User: The target is a lipoate protein ligase from Aquificaceae, possibly just one domain of it, and the binder is a nanobody.

Target sequence: MIEVRTGAENMTIDWENLLALEEGRREPTKRIYMWSEPTISIGYSQKPREFALPVIRRPTGGGALVHGWDISFSLVDYKEVWGRSFTDIYRNFSERLVDTFRKMGINVELHKQRGNQTHHYFCFFYPNFGELTVGGKKFVACAMRTLKTAFLVHGSVFLNFDYFMLSQITQVPQEELKGRIVCAEEMGLGKEEILQVLCESL

Starting nanobody: QVQLVESGGGLVQPGGSLRLSCVDSRSDLSKYITNWYRQAPGKERELVAALFDETSKIYADSVKGRFTISRDNAKNTVYLQMRDLKPEDTAVYYCNLVSLESGEITPWGQGTQVTVSS

Where does the nanobody sit?

Reply: It covers a target helix bearing Thr12, Trp15 and Glu16, along with nearby Tyr44, Arg57, Pro59 and Arg145. Numbering is sequential along each chain, with no antibody scheme. All structures and binding outcomes here come from computation, not measurement.

User: Is binding preserved when the binder's Ile58 changes to Thr?

Reply: No, it's predicted to be reduced. Ile58, in CDR2, rests against the target's Thr12, whereas the Thr design has no reliable pose. A smaller, more polar side chain probably covers that spot less well. Ile stays.

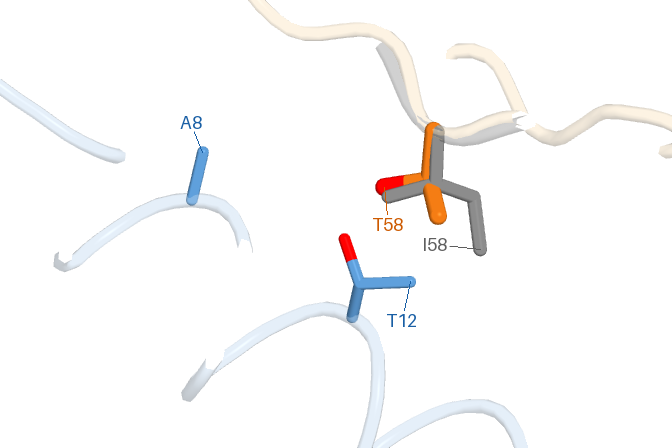
Ile58 to Thr, overlaid on the earlier pose near the target's Ala8 and Thr12, with the old side chain gray, the new one orange and target residues blue. These views use one predicted model apiece and draw its polar contacts as dashes; some don't hold up in repeat predictions, and the text doesn't count them.

User: Should I expect Asp53 to Glu to leave binding intact, or change it?

Reply: Change it, for the better, by prediction. In CDR2, Asp53 forms a salt bridge with the target's Arg57; the longer Glu lies against Ser45 instead. The binder also gains hydrogen bonds from Ser56 to Arg57, from Leu47's backbone to Glu16, and between the backbones of Gly103 and the target's Lys148. These may outweigh the lost bridge. Glu53 joins the parent sequence, the best design so far.

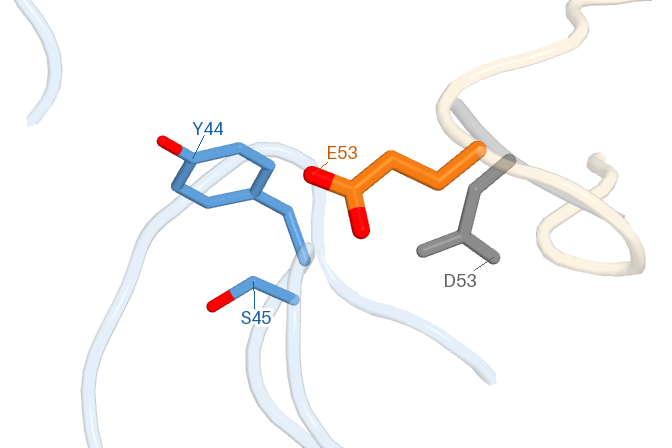
Asp53 to Glu beside the target's Tyr44 and Ser45, with the old binder overlaid on the new pose.

User: Are Glu53 to Met and Ser56 to Trp together expected to increase affinity?

Reply: No; a large decrease is expected. The parent's Glu53 touches the target's Ser45, and Ser56 hydrogen-bonds to Arg57, but this design cannot be placed with confidence. Two hydrophobic side chains may suit that polar patch poorly, though neither can be blamed individually.

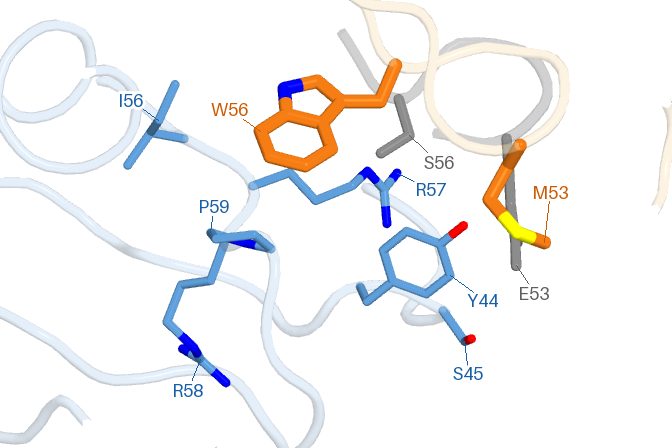
Glu53 to Met and Ser56 to Trp near the target's Tyr44, Ser45 and Arg57.

User: Does Phe52 to Trp weaken or strengthen binding?

Reply: It weakens predicted binding greatly. Phe52, in CDR2, nestles against the target's Trp15 and Pro59, and no dependable pose emerges with Trp. The larger ring system may not fit between them, so Phe stays.

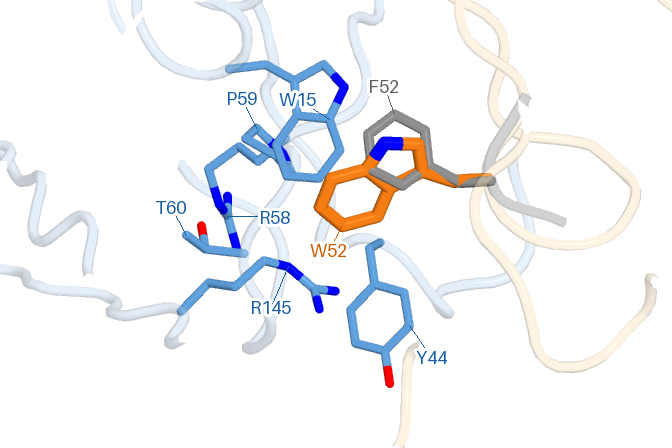
Phe52 to Trp, overlaid on the earlier pose near the target's Trp15, Tyr44 and Pro59.

User: Compare a design carrying Asn35 to Tyr and Glu53 to Thr with the parent sequence: which binds more tightly?

Reply: The parent does, by a wide predicted margin. Its Asn35, in CDR1, hydrogen-bonds to the target's Trp15, and Glu53 meets Ser45. The new design's placement is uncertain. Added bulk at 35 or lost reach and charge at 53 could be responsible; this pair cannot separate them.

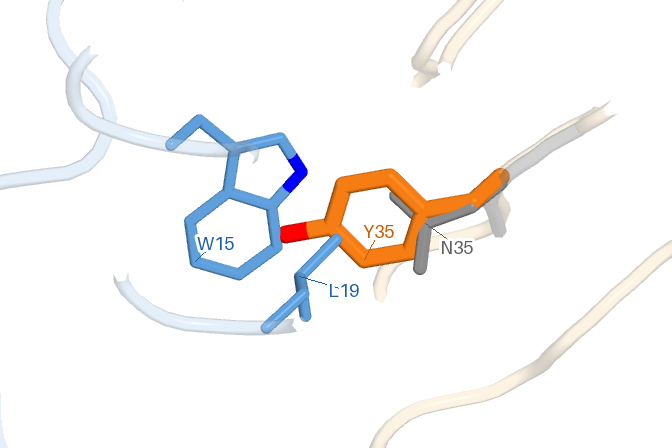
Asn35 to Tyr, overlaid on the earlier pose beside the target's Trp15 and Leu19.

User: What happens to affinity when Gly103 to Ile is introduced?

Reply: Predicted affinity falls sharply. Gly103, in CDR3, pairs its backbone with that of the target's Lys148, while the Ile design lacks a trustworthy pose. Glycine allows close approach and unusual backbone angles, either of which Ile could hinder.

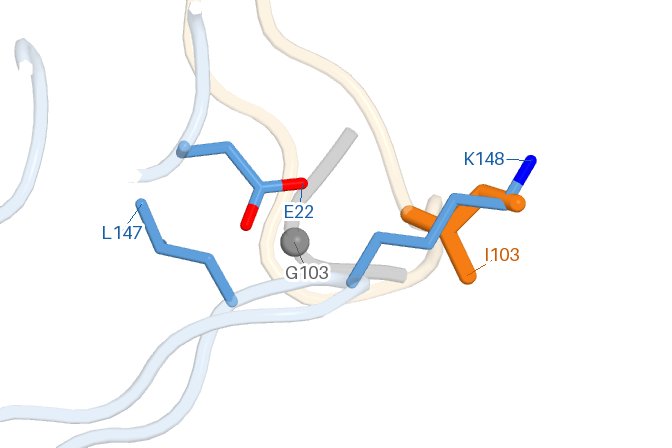
Gly103 to Ile, overlaid on the earlier pose near the target's Glu22, Leu147 and Lys148.

User: Is binding preserved with Ile58 to Leu?

Reply: Preserved and greatly improved, according to the prediction. Where Ile touches only the target's Thr12, Leu reaches Met11, Thr12, Trp15 and Ile56. Leu branches farther from the backbone, which seems to suit this largely hydrophobic patch. The binder's Phe52 also picks up Tyr44 and Arg57, and its Asp61 meets Thr6. Leu58 joins Glu53 in the parent sequence.

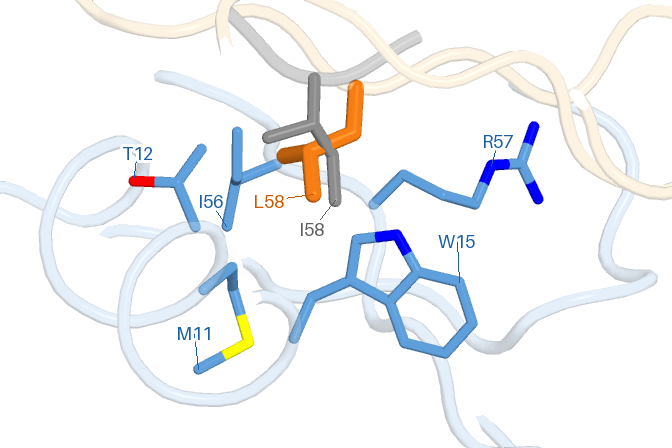
Ile58 to Leu among the target's Met11, Thr12, Trp15, Ile56 and Arg57.

User: Should I expect Gly103 to Gln to leave binding intact, or change it?

Reply: Expect a change, much for the worse. Gln lies against the target's Arg145, but the backbone hydrogen bond to Lys148 disappears, as does one from the binder's Asp61 to Thr6. Accommodating a side chain here may shift the binder. Gly stays.

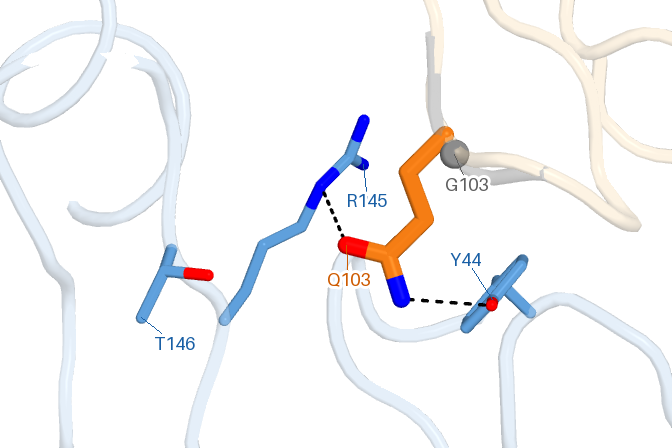
Gly103 to Gln near the target's Tyr44, Arg145 and Thr146, with the old binder overlaid on the new pose.

User: Is Ile105 to Lys expected to increase affinity?

Reply: No; a steep decrease is expected. Ile105, in CDR3, sits against the target's Leu19, Glu22 and Glu23, and the Lys design has no convincing pose. Although the glutamates might seem to invite a positive charge, nonpolar contact with Leu19 and their carbon chains probably matters more.

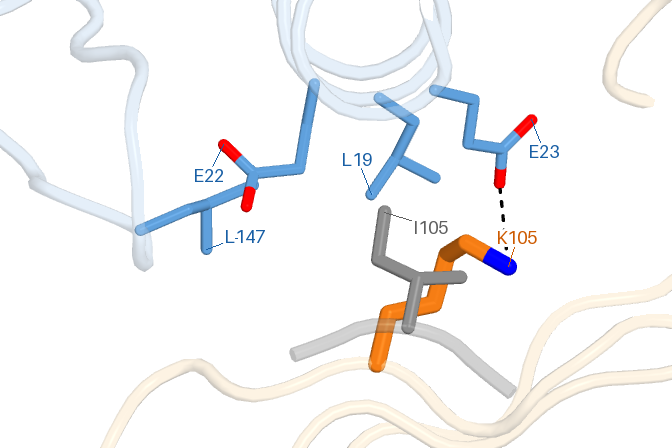
Ile105 to Lys near the target's Leu19, Glu22, Glu23 and Leu147.

User: Does Gly103 to Arg weaken or strengthen binding?

Reply: It weakens it considerably in the prediction. Gly's backbone link to the target's Lys148 gives way to an uncertain pose. Charge repulsion is possible, but uncharged Ile and Gln also fare badly, suggesting that losing glycine is the shared problem.

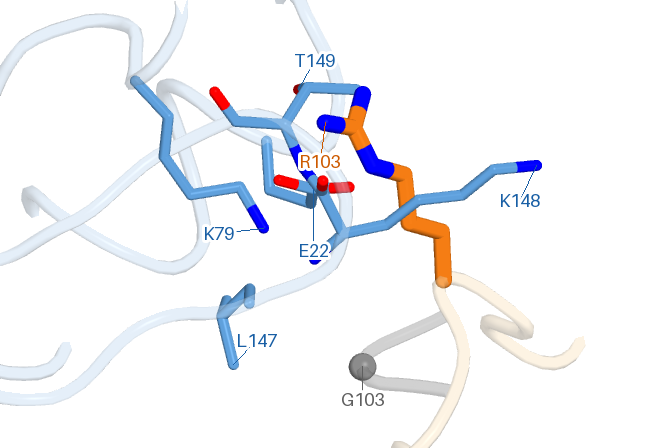
Gly103 to Arg, overlaid on the earlier pose near the target's Glu22, Leu147 and Lys148.

User: Compare Asn35 to Tyr alone with the parent sequence: which binds more tightly?

Reply: The parent is predicted to bind far more tightly. Asn35 hydrogen-bonds to the target's Trp15, whereas Tyr leaves the binder without a reliable placement, perhaps by crowding that ring. This substitution could be enough to explain the earlier pair's result, leaving the effect of Thr53 unknown.

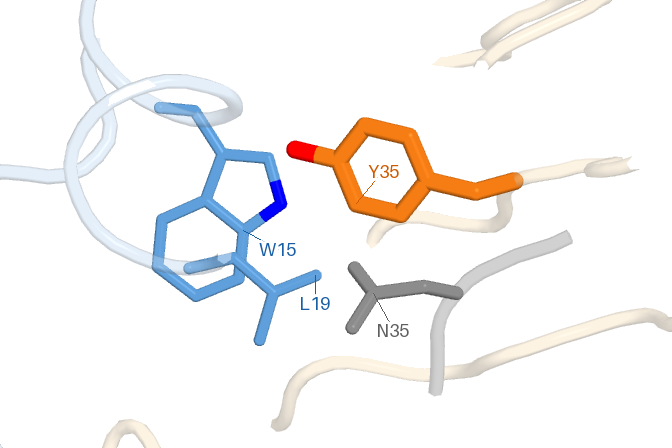
Asn35 to Tyr beside the target's Trp15 and Leu19.

User: What happens to affinity with Leu58 to Val?

Reply: Computed affinity drops a long way. Leu spans the target's Met11, Thr12, Trp15 and Ile56, but Val yields no firm pose. Hydrophobicity alone seems insufficient: Val is shorter and, like Ile and Thr, branches right next to the backbone.

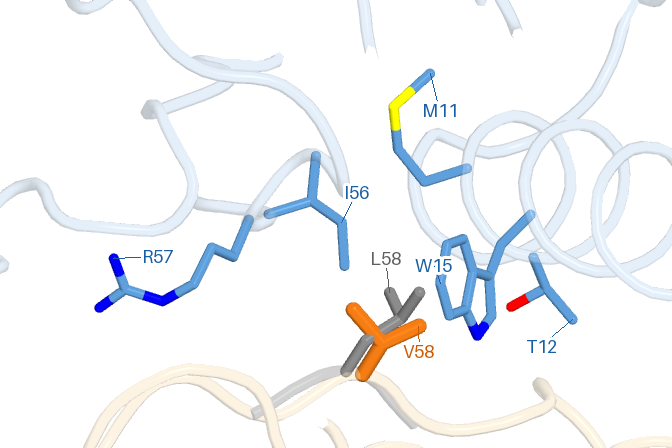
Leu58 to Val among the target's Met11, Thr12, Trp15, Ile56 and Arg57.

User: Is binding preserved with Leu58 to Asp?

Reply: No, it's predicted to be greatly reduced, with no credible pose. Asp branches like Leu but would bring a charge to the patch around the target's Met11 and Ile56, where shedding water is probably costly. Leu stays.

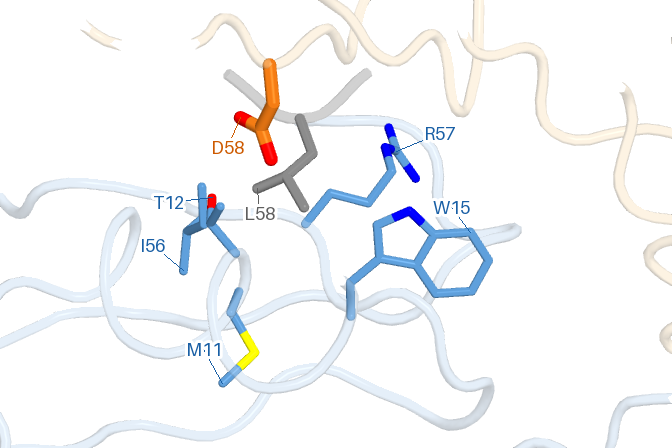
Leu58 to Asp among the target's Met11, Thr12, Trp15, Ile56 and Arg57.

User: Should I expect the binder's Thr55 to Asp and Lys57 to Thr to leave binding intact, or change it?

Reply: They change it for the better, as modelled. In CDR2, neither Thr55 nor Asp55 keeps a steady target contact, and both Lys57 and Thr57 only graze the target's Arg57. Elsewhere, the binder's Tyr37 gains a hydrogen bond to Arg25, and Glu53 a salt bridge with Arg145. A more negative loop may suit the nearby arginines, but the substituted residues' own contacts don't explain the gain, and neither can take sole credit. Both enter the parent sequence.

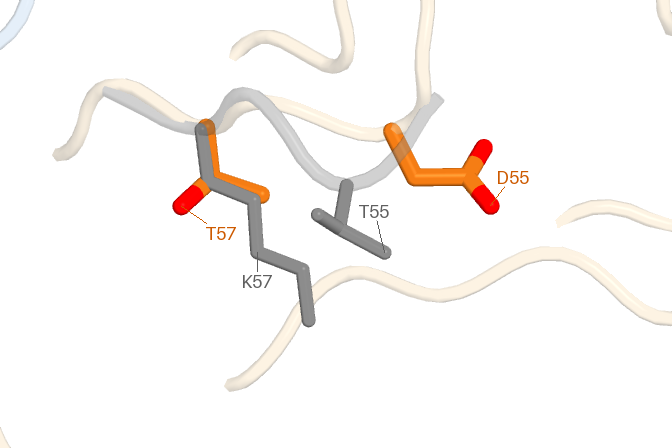
Thr55 to Asp and Lys57 to Thr, with no target residue close enough to be drawn.

User: Is Gly103 to Met expected to increase affinity?

Reply: No; a large decrease is expected. Met keeps the backbone hydrogen bond to the target's Lys148 and adds contact with Leu147, so the contacts don't explain the loss. Since every replacement tried here fares badly, glycine's flexibility or small size may matter beyond that bond.

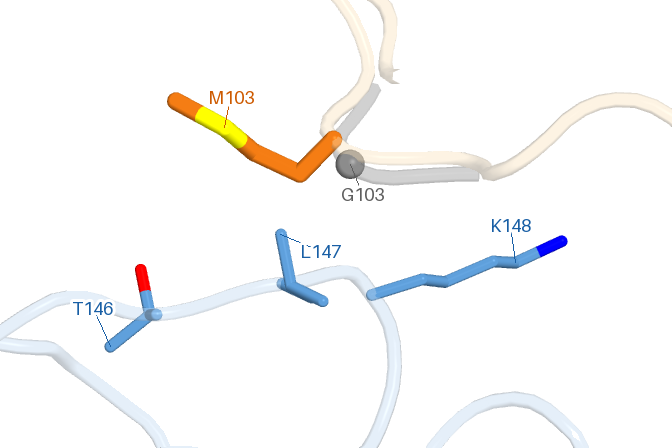
Gly103 to Met beside the target's Thr146, Leu147 and Lys148.

User: Do Asn35 to Leu and Phe52 to Ile together weaken or strengthen binding?

Reply: They weaken predicted binding severely. The parent's Asn35 hydrogen-bonds to the target's Trp15, while Phe52 lies against Trp15, Tyr44 and Pro59; this design has no settled pose. Leu's side chain cannot hydrogen-bond and Ile lacks a flat ring, so either or both could be responsible.

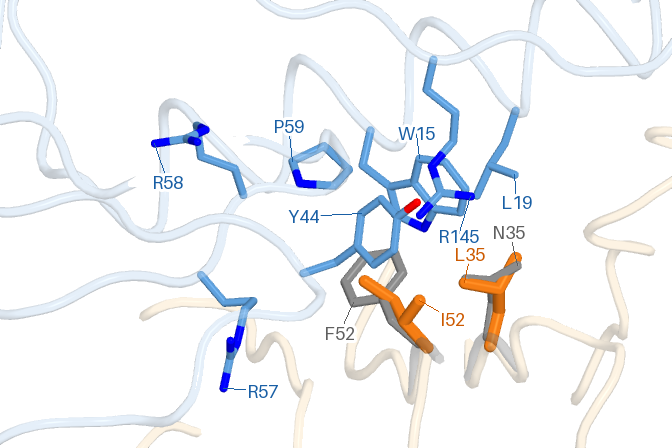
Asn35 to Leu and Phe52 to Ile, overlaid on the earlier pose near the target's Trp15, Tyr44 and Pro59.

User: Compare Ile33 to Tyr with the parent sequence: which binds more tightly?

Reply: The parent, by far, in the prediction. Ile33, in CDR1, rests on the target's Trp15. Tyr instead lies against Arg145 and hydrogen-bonds to it, which apparently doesn't repay the lost nonpolar contact. Ile stays.

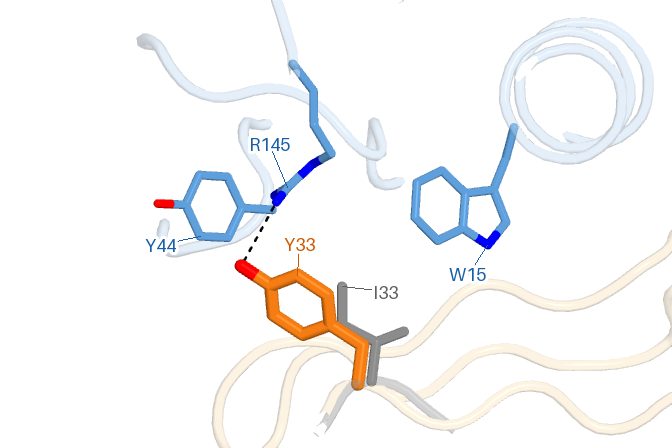
Ile33 to Tyr near the target's Trp15, Tyr44 and Arg145.

User: Which design comes out best overall?

Reply: The one combining Asp53 to Glu, Thr55 to Asp, Lys57 to Thr and Ile58 to Leu, all in CDR2. It is predicted to bind far better than the start, with a confidently modelled interface.

Final sequence: QVQLVESGGGLVQPGGSLRLSCVDSRSDLSKYITNWYRQAPGKERELVAALFEEDSTLYADSVKGRFTISRDNAKNTVYLQMRDLKPEDTAVYYCNLVSLESGEITPWGQGTQVTVSS

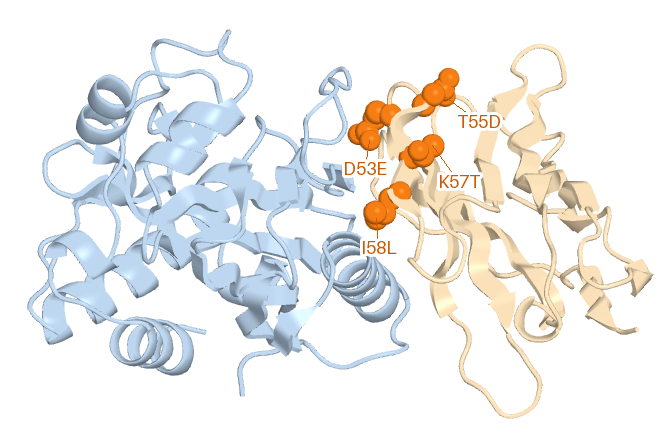
The whole final complex, with the target pale blue, the binder pale orange and side chains that differ from the start as orange spheres.

User: What does this target want from a binder?

Reply: The predictions favor a close fit around the target's Trp15: compact, nonpolar Ile at binder position 33, hydrogen-bonding Asn at 35, and Phe at 52, whose ring also meets Tyr44 and Pro59. Position 58 does best with Leu, against the target's Met11, Thr12 and Ile56. In CDR3, they favor Gly103, backbone to backbone with Lys148, and nonpolar Ile105 against Leu19.

Polar contacts surround this core. The binder's Glu53 pairs with Arg145 and Ser56 bonds to Tyr44's backbone, while Asp55 and Thr57 are favored as a pair. The binder's Tyr37, Leu47, Asp61, Asn96 and Glu104 also touch the target, but no substitution tests them.

The predictions disfavor larger aromatics at 33, 35 or 52, short or polar residues at 58, replacing Gly103, Lys at 105, and the hydrophobic pair Met53 and Trp56. An added contact is a poor reason to give up the existing fit.